The target is the CS1 type fimbrial major subunit from Rheinheimera.

Target sequence: MIKIHSIIAFLLLSTSHILSASDILEHKVKVIVELPNPNFIVRPPTGNNWLYETQTMRWDMVSNRPSAIRQQLYIESSLGPVTARLYNEAELVGINDSIPLNVYINSVLLTTTAQQILNSQDSHAGRLVPVHISVRPAPSGTQYQPGTYLGQVNIVFDILSP

Starting minibinder: KKKKLRATVFTPNGKTFDLSFEQDPDGDIEVSVELDDDDPEVQQIVQDAVREGVRRLRNSDDDDDLDLPIAFIRMNLTLDIPPPN

This is the structural model for those sequences.
Amino acid sequence: MIKIHSIIAFLLLSTSHILSASDILEHKVKVIVELPNPNFIVRPPTGNNWLYETQTMRWDMVSNRPSAIRQQLYIESSLGPVTARLYNEAELVGINDSIPLNVYINSVLLTTTAQQILNSQDSHAGRLVPVHISVRPAPSGTQYQPGTYLGQVNIVFDILSP
Amino acid sequence: KKKKLRATVFTPNGKTFDLSFEQDPDGDIEVSVELDDDDPEVQQIVQDAVREGVRRLRNSDDDDDLDLPIAFIRMNLTLDIPPPN
Repeated sequence: MIKIHSIIAFLLLSTSHILSASDILEHKVKVIVELPNPNFIVRPPTGNNWLYETQTMRWDMVSNRPSAIRQQLYIESSLGPVTARLYNEAELVGINDSIPLNVYINSVLLTTTAQQILNSQDSHAGRLVPVHISVRPAPSGTQYQPGTYLGQVNIVFDILSP
Repeated sequence: KKKKLRATVFTPNGKTFDLSFEQDPDGDIEVSVELDDDDPEVQQIVQDAVREGVRRLRNSDDDDDLDLPIAFIRMNLTLDIPPPN
């Protein structure tokens, strides 16, 4: 059975502009074909909802370095191998500088270019994979300045066709 | 030929949303989502996921994997670096 559901909340063609009623009207009413439920799941582990909490990288007084974020994602796909990439460069931003981040999913360092993180067998079985986020060390002979830094890490997961 | 794409959006509050994209032959892209959440953070994440889906449709050729789902997640981080002693 094909069901058509239609709620147009947001239409955005090209930029980070806030959606407006005129953008919706210019792009016509959409046509939705209800497909089978996606066989692709990316979520935090049951009982650990870390994704909707700000993750604090704590300063480690022994090493004089920030601690890494160590978390997990459950990833499952019956559609093929899973790839991941950063949507944009991952960094923490302070008042006067920024700190680049290294983001690993399943021990694979992410860039803005997609890289496979799960093969077809593991993705079909479903896996809890480690998420590791660390600060890239400051260039030799320098230190990042004291202060509060904030950042967002945006990840896109795709499926490779067999 | 119309191009189609589906995406699953994960939000910081643990909700998920399914997005459906269709590009008309004229190049216009229509996005369908059932969004019943007024949280500005959720709306921002959905807007960014819409932008990503649009980018993917525009950069694709006649590739059948455009009908496969994608997932977009966002993680918020903070770090306080203390002053030196």

All structures and binding effects described here come from computation, not experiment.

## Step 1: G14S

We begin with G14S, in the binder's second strand, and the calculation is indifferent. Glycine only grazes target Y52, whereas serine rests against it. The pose shifts and contacts are traded elsewhere, with no net benefit, so the starting design remains our baseline.

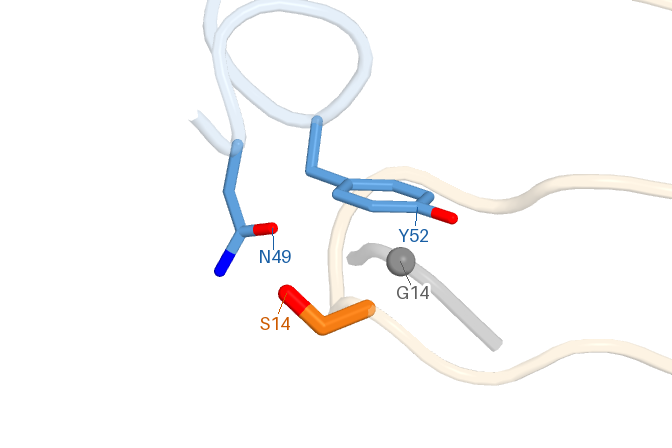
G14S, with the old residue in gray, the new one in orange, and target N49 and Y52 in blue. These views use one predicted model apiece and draw its polar contacts as dashes; some don't hold up in repeat predictions, and the text doesn't count them.

## Step 2: P12V

The nearby loop change P12V is neither favored nor disfavored. Proline lies against target Y52 and shares a backbone hydrogen bond with it; valine, in a shifted pose, merely brushes target L51. Those proline contacts seem dispensable, but the baseline stays as it is.

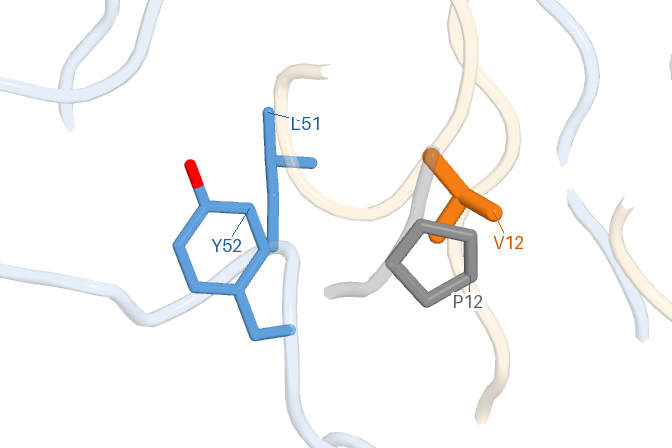
P12V beside target L51 and Y52.

## Step 3: R56K

In the binder's helix, R56K is favored by the calculation. Lysine keeps arginine's salt bridge to target D158 and also nestles against that residue, so its slimmer charged tip may fit better. As the pose adjusts, binder F10 reaches target Y52 and binder L77 leaves target M57. We carry K56 forward.

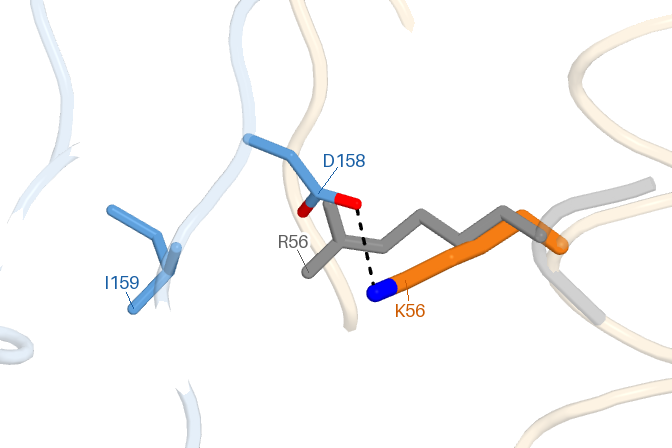
R56K near target D158 and I159, with the old binder overlaid on the new pose.

## Step 4: R55H

Next door, R55H is disfavored. Arginine sits close to target R85, so removing a like charge might look helpful. But histidine finds no lasting partner, and binder R51 loses its hydrogen bond to target Y87, which may outweigh any relief. R55 stays.

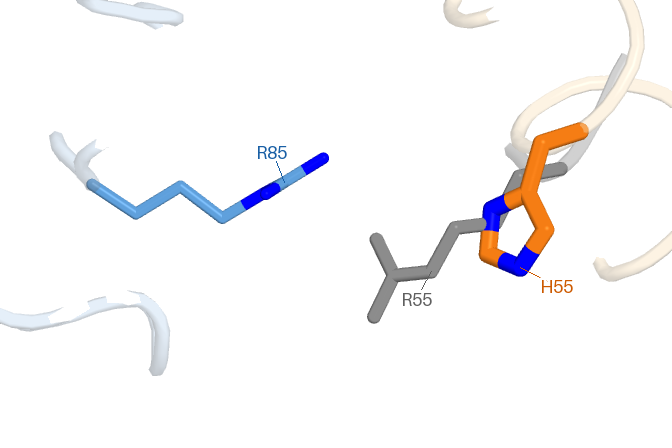
R55H and target R85.

## Step 5: D48E

The calculation disfavors D48E, also in the helix. Aspartate touches target Y87 and has a hydrogen bond to it involving the backbone; glutamate keeps only the touch. That lost bond plausibly explains the setback, despite a new salt bridge between binder E30 and target K30.

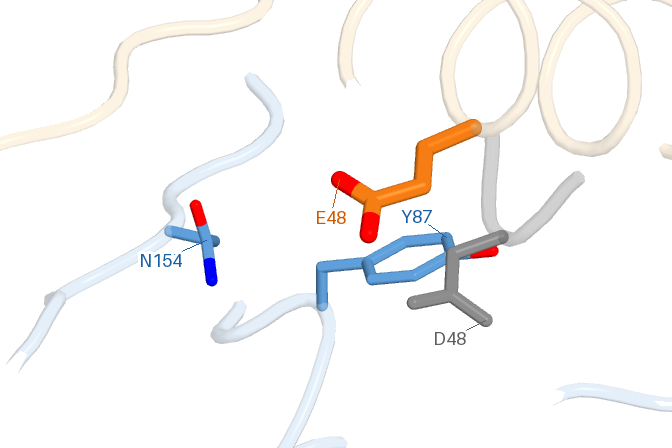
D48E beside target Y87 and N154.

## Step 6: P12I and L79W

Together, P12I and L79W are strongly disfavored, and no reliable complex emerges. In the baseline, P12 only skims the target. Binder L79, in the fourth strand, sits among target M57, P66 and L92 while its backbone pairs with target Y149. Tryptophan may be too bulky for that hydrophobic site, though we cannot separate the two changes.

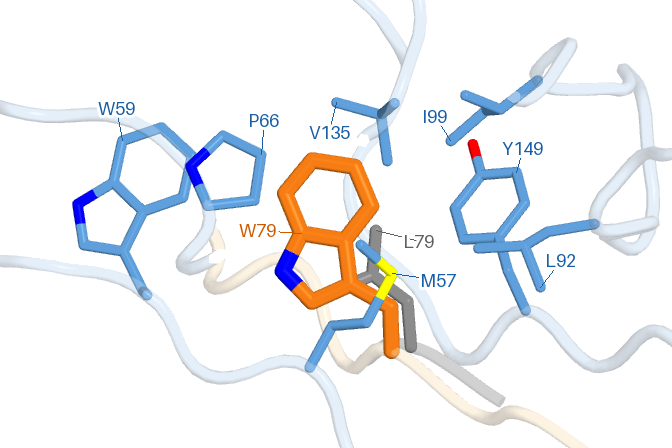
L79W amid target residues including M57, P66, L92 and Y149.

## Step 7: F10R and D48G

Combining F10R with D48G is heavily disfavored, leaving the binder without a trustworthy placement. F10, in the first strand, normally meets target V42, L51 and Y52, a largely nonpolar patch ill suited to a charge. Glycine at 48 removes the side chain next to target Y87 and may loosen the helix. Either change could be responsible.

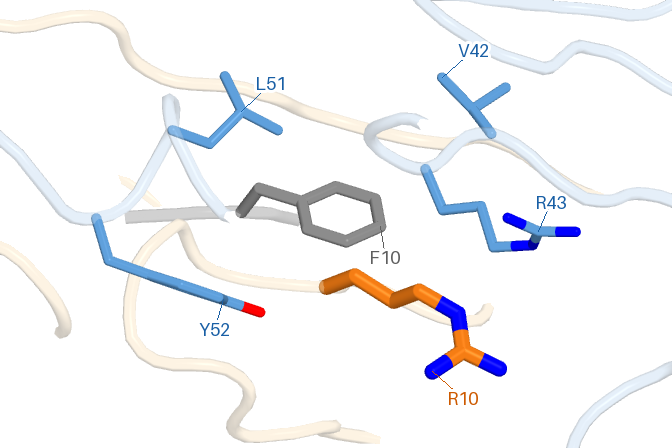
F10R with target V42, R43, L51 and Y52.

## Step 8: P12L

Back in the loop, P12L is disfavored by the calculation. Leucine presses against target L51 and Y52, which proline hardly reaches. However, among other rearrangements, binder F10 loses target Y52 and binder I70 loses target D158. Since the smaller valine is tolerated on the earlier baseline, leucine's longer reach may be disturbing its neighbors.

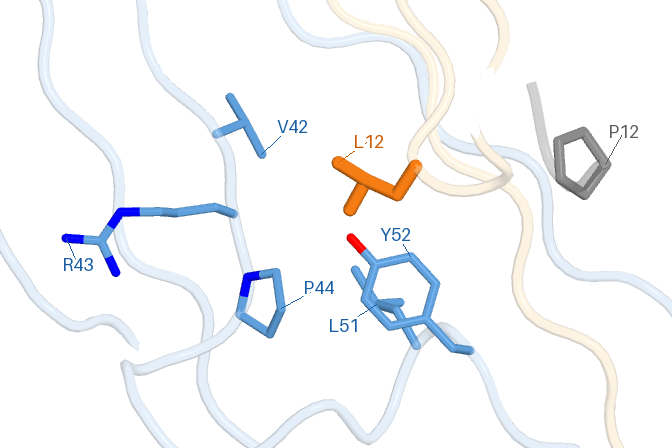
P12L near target P44, L51 and Y52, with the old binder superimposed on the new pose.

## Step 9: F72T and I73L

The fourth-strand pair F72T and I73L is sharply disfavored, with no dependable pose. Binder F72 covers target Y87, N154 and V156, while binder I73 fits against target L51, L73 and F157 and pairs its backbone with target I155. Threonine gives up aromatic surface, and leucine lacks isoleucine's strand-friendly branching. Either loss, or both, could matter.

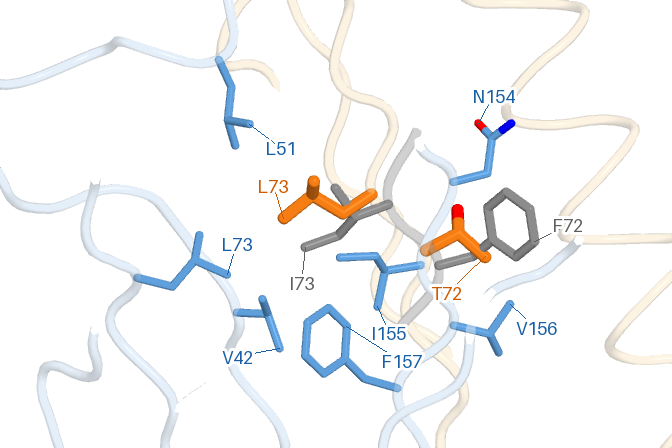
F72T and I73L among target L51, L73 and N154 through F157.

## Step 10: T16Y and D80S

The calculation disfavors T16Y with D80S. On the second strand, tyrosine exchanges a faint contact with target Y52 for a fuller one with target P36. On the fourth, serine preserves aspartate's hydrogen bond to target T148. Binder F10 again loses target Y52, a possible cost that we cannot assign to either change.

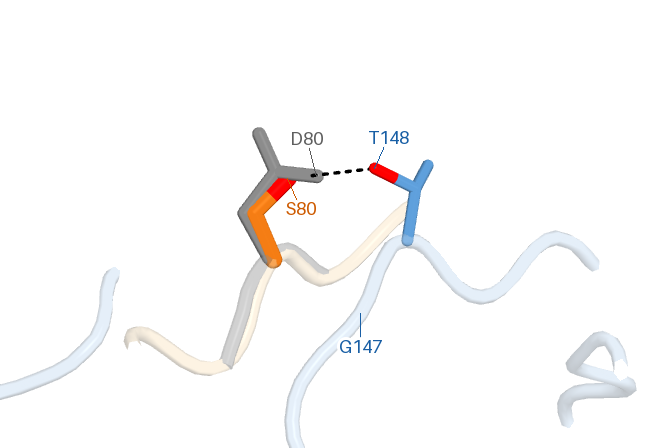
D80S beside target G147 and T148.

## Step 11: D18Y

D18Y, in the second strand, is strongly favored by the calculation. Aspartate has no stable partner, but tyrosine lies along target E34, L35 and P36. Its ring probably supplies useful packing, and removing a negative charge near target E34 may also help. Binder R6 gains a hydrogen bond to target N37 and binder F10 reaches target P44, although binder E52 leaves target Y87. Y18 joins K56 in the baseline.

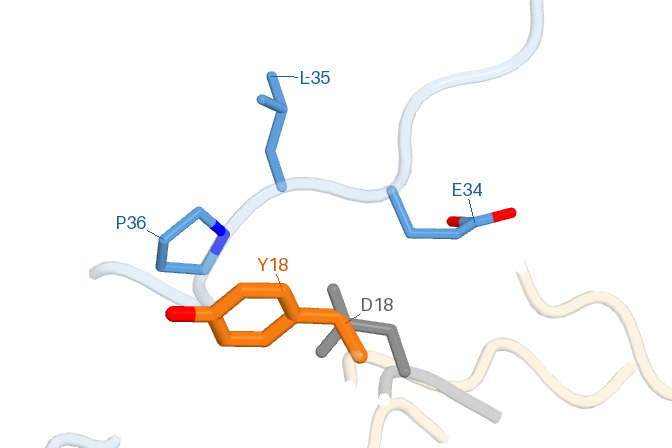
D18Y alongside target E34, L35 and P36.

## Step 12: M75Q and L77V

M75Q with L77V, both in the fourth strand, comes out about even. Glutamine gives up methionine's packing with target L51, I133, V153 and I155, but keeps W50, meets Q55 and hydrogen-bonds to the backbone of E53. Valine trades target I133 and V153 for M57, I69 and L92. Both positions retain their backbone pairing, which may explain the tolerance. Neither change is kept.

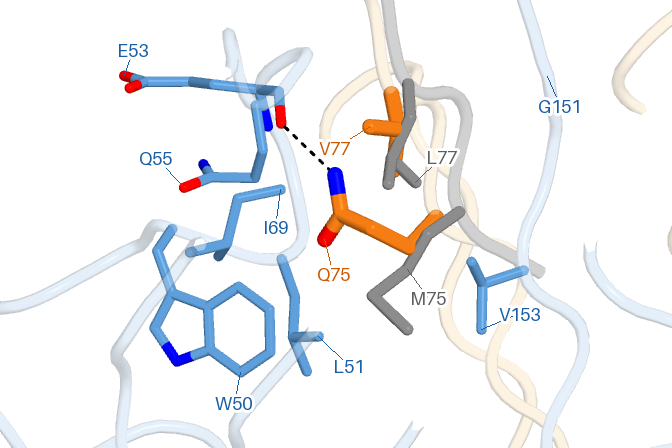
M75Q and L77V with target residues including W50, E53, Q55, I69 and V153.

## Step 13: P69V

Earlier in that strand, P69V is disfavored. Valine keeps proline's contacts with target F40, L79 and I159 and even adds a backbone hydrogen bond to I159. Yet the pose moves, separating binder R6, F10 and Y18 from target N37, P44 and E34, respectively. Proline's rigidity may help hold those contacts in place.

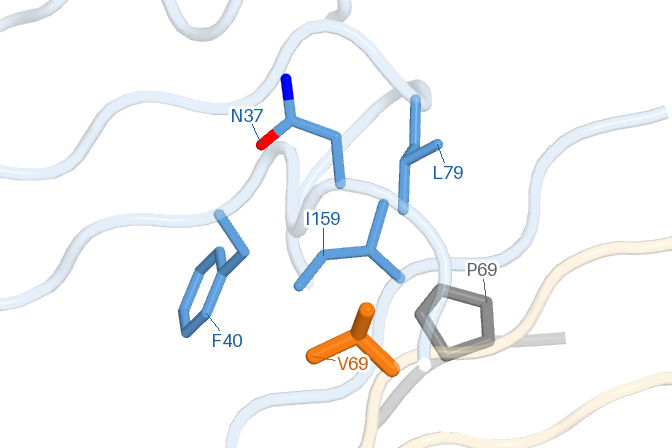
P69V near target N37, F40, L79 and I159.

## Step 14: E34L

The calculation shows no real preference for E34L, in a binder loop. Glutamate lightly touches target I32 and V33, while leucine settles against target I7. The new hydrophobic contact brings no evident gain in predicted binding, so the baseline stands.

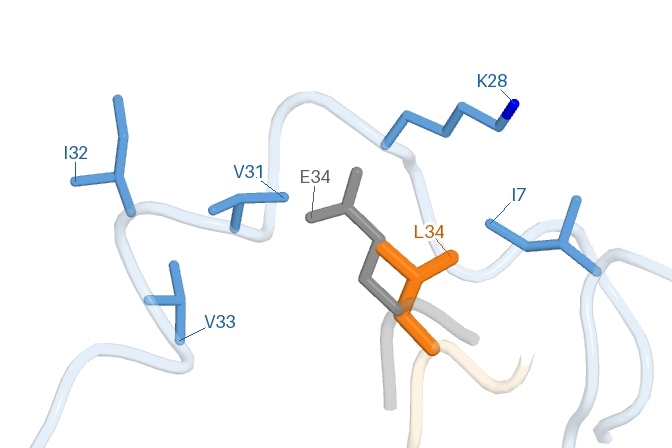
Binder E34L with target I7, K28, V31, I32 and V33.

## Step 15: E30D and D36N

E30D with D36N also proves neutral. In the third strand, aspartate gains a salt bridge to target K28 and contact with target H5, where glutamate has no consistent partner. Binder loop position 36 stays unengaged either way. The contacts do not explain the lack of benefit, and we keep neither change.

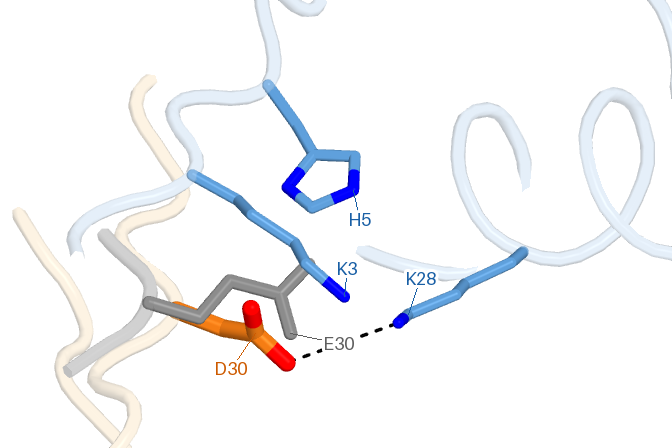
E30D near target K3, H5 and K28.

## Step 16: R74S and N76R

R74S with N76R, on the fourth strand, is favored by the calculation. R74 lies against target Q152 and N154 but hydrogen-bonds only to N154; the compact serine bonds to both. At 76, arginine replaces asparagine's hydrogen bond to target Q152 with one to target T54, retaining backbone pairing with target Q55. This rearranged polar network may suit the surface better, though neither change is tested alone. Both enter the baseline.

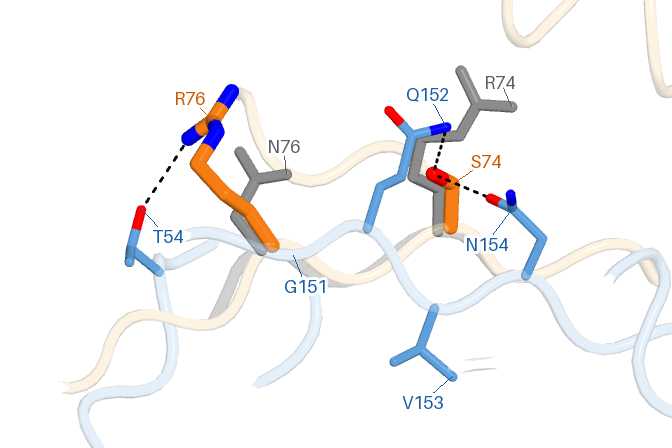
R74S and N76R with target T54 and G151 through N154.

## The resulting design

The best design carries D18Y, R56K, R74S and N76R, and the calculation strongly favors it over the start.

Final sequence: KKKKLRATVFTPNGKTFYLSFEQDPDGDIEVSVELDDDDPEVQQIVQDAVREGVRKLRNSDDDDDLDLPIAFISMRLTLDIPPPN

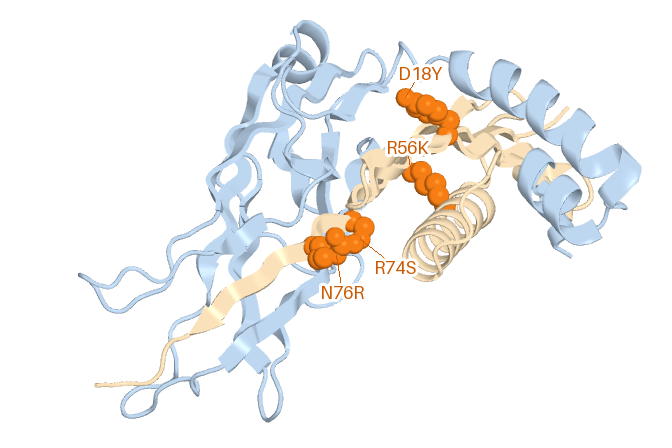
The final complex, with the target pale blue, the binder pale orange and the changed side chains as orange spheres.

## What this target wants

The predictions favor a long binder strand, from about 69 to 81, whose backbone pairs with alternating target residues from G147 to F157. Binder A71, I73, M75, L77, L79 and I81 supply its hydrophobic face, supported by proline at 69 and an aromatic ring at 72. Positions 75 and 77 allow some variation. At 74 and 76, hydrogen-bonding side chains suit the surface, with serine and arginine favored as a pair.

Beyond that strand, the modelled interface benefits from tyrosine at 18 against target P36, and uses binder F10 to cover target V42, L51 and Y52. On the helix, it favors lysine at 56 facing target D158, aspartate at 48 beside target Y87, and arginine over histidine at 55.

The predictions argue against leucine at 12, glutamate at 48 and valine at 69. Paired changes also suggest caution about extra bulk at 79, charge at 10, glycine at 48 and reshaping 72 and 73. An added local contact is best judged together with whatever it displaces elsewhere.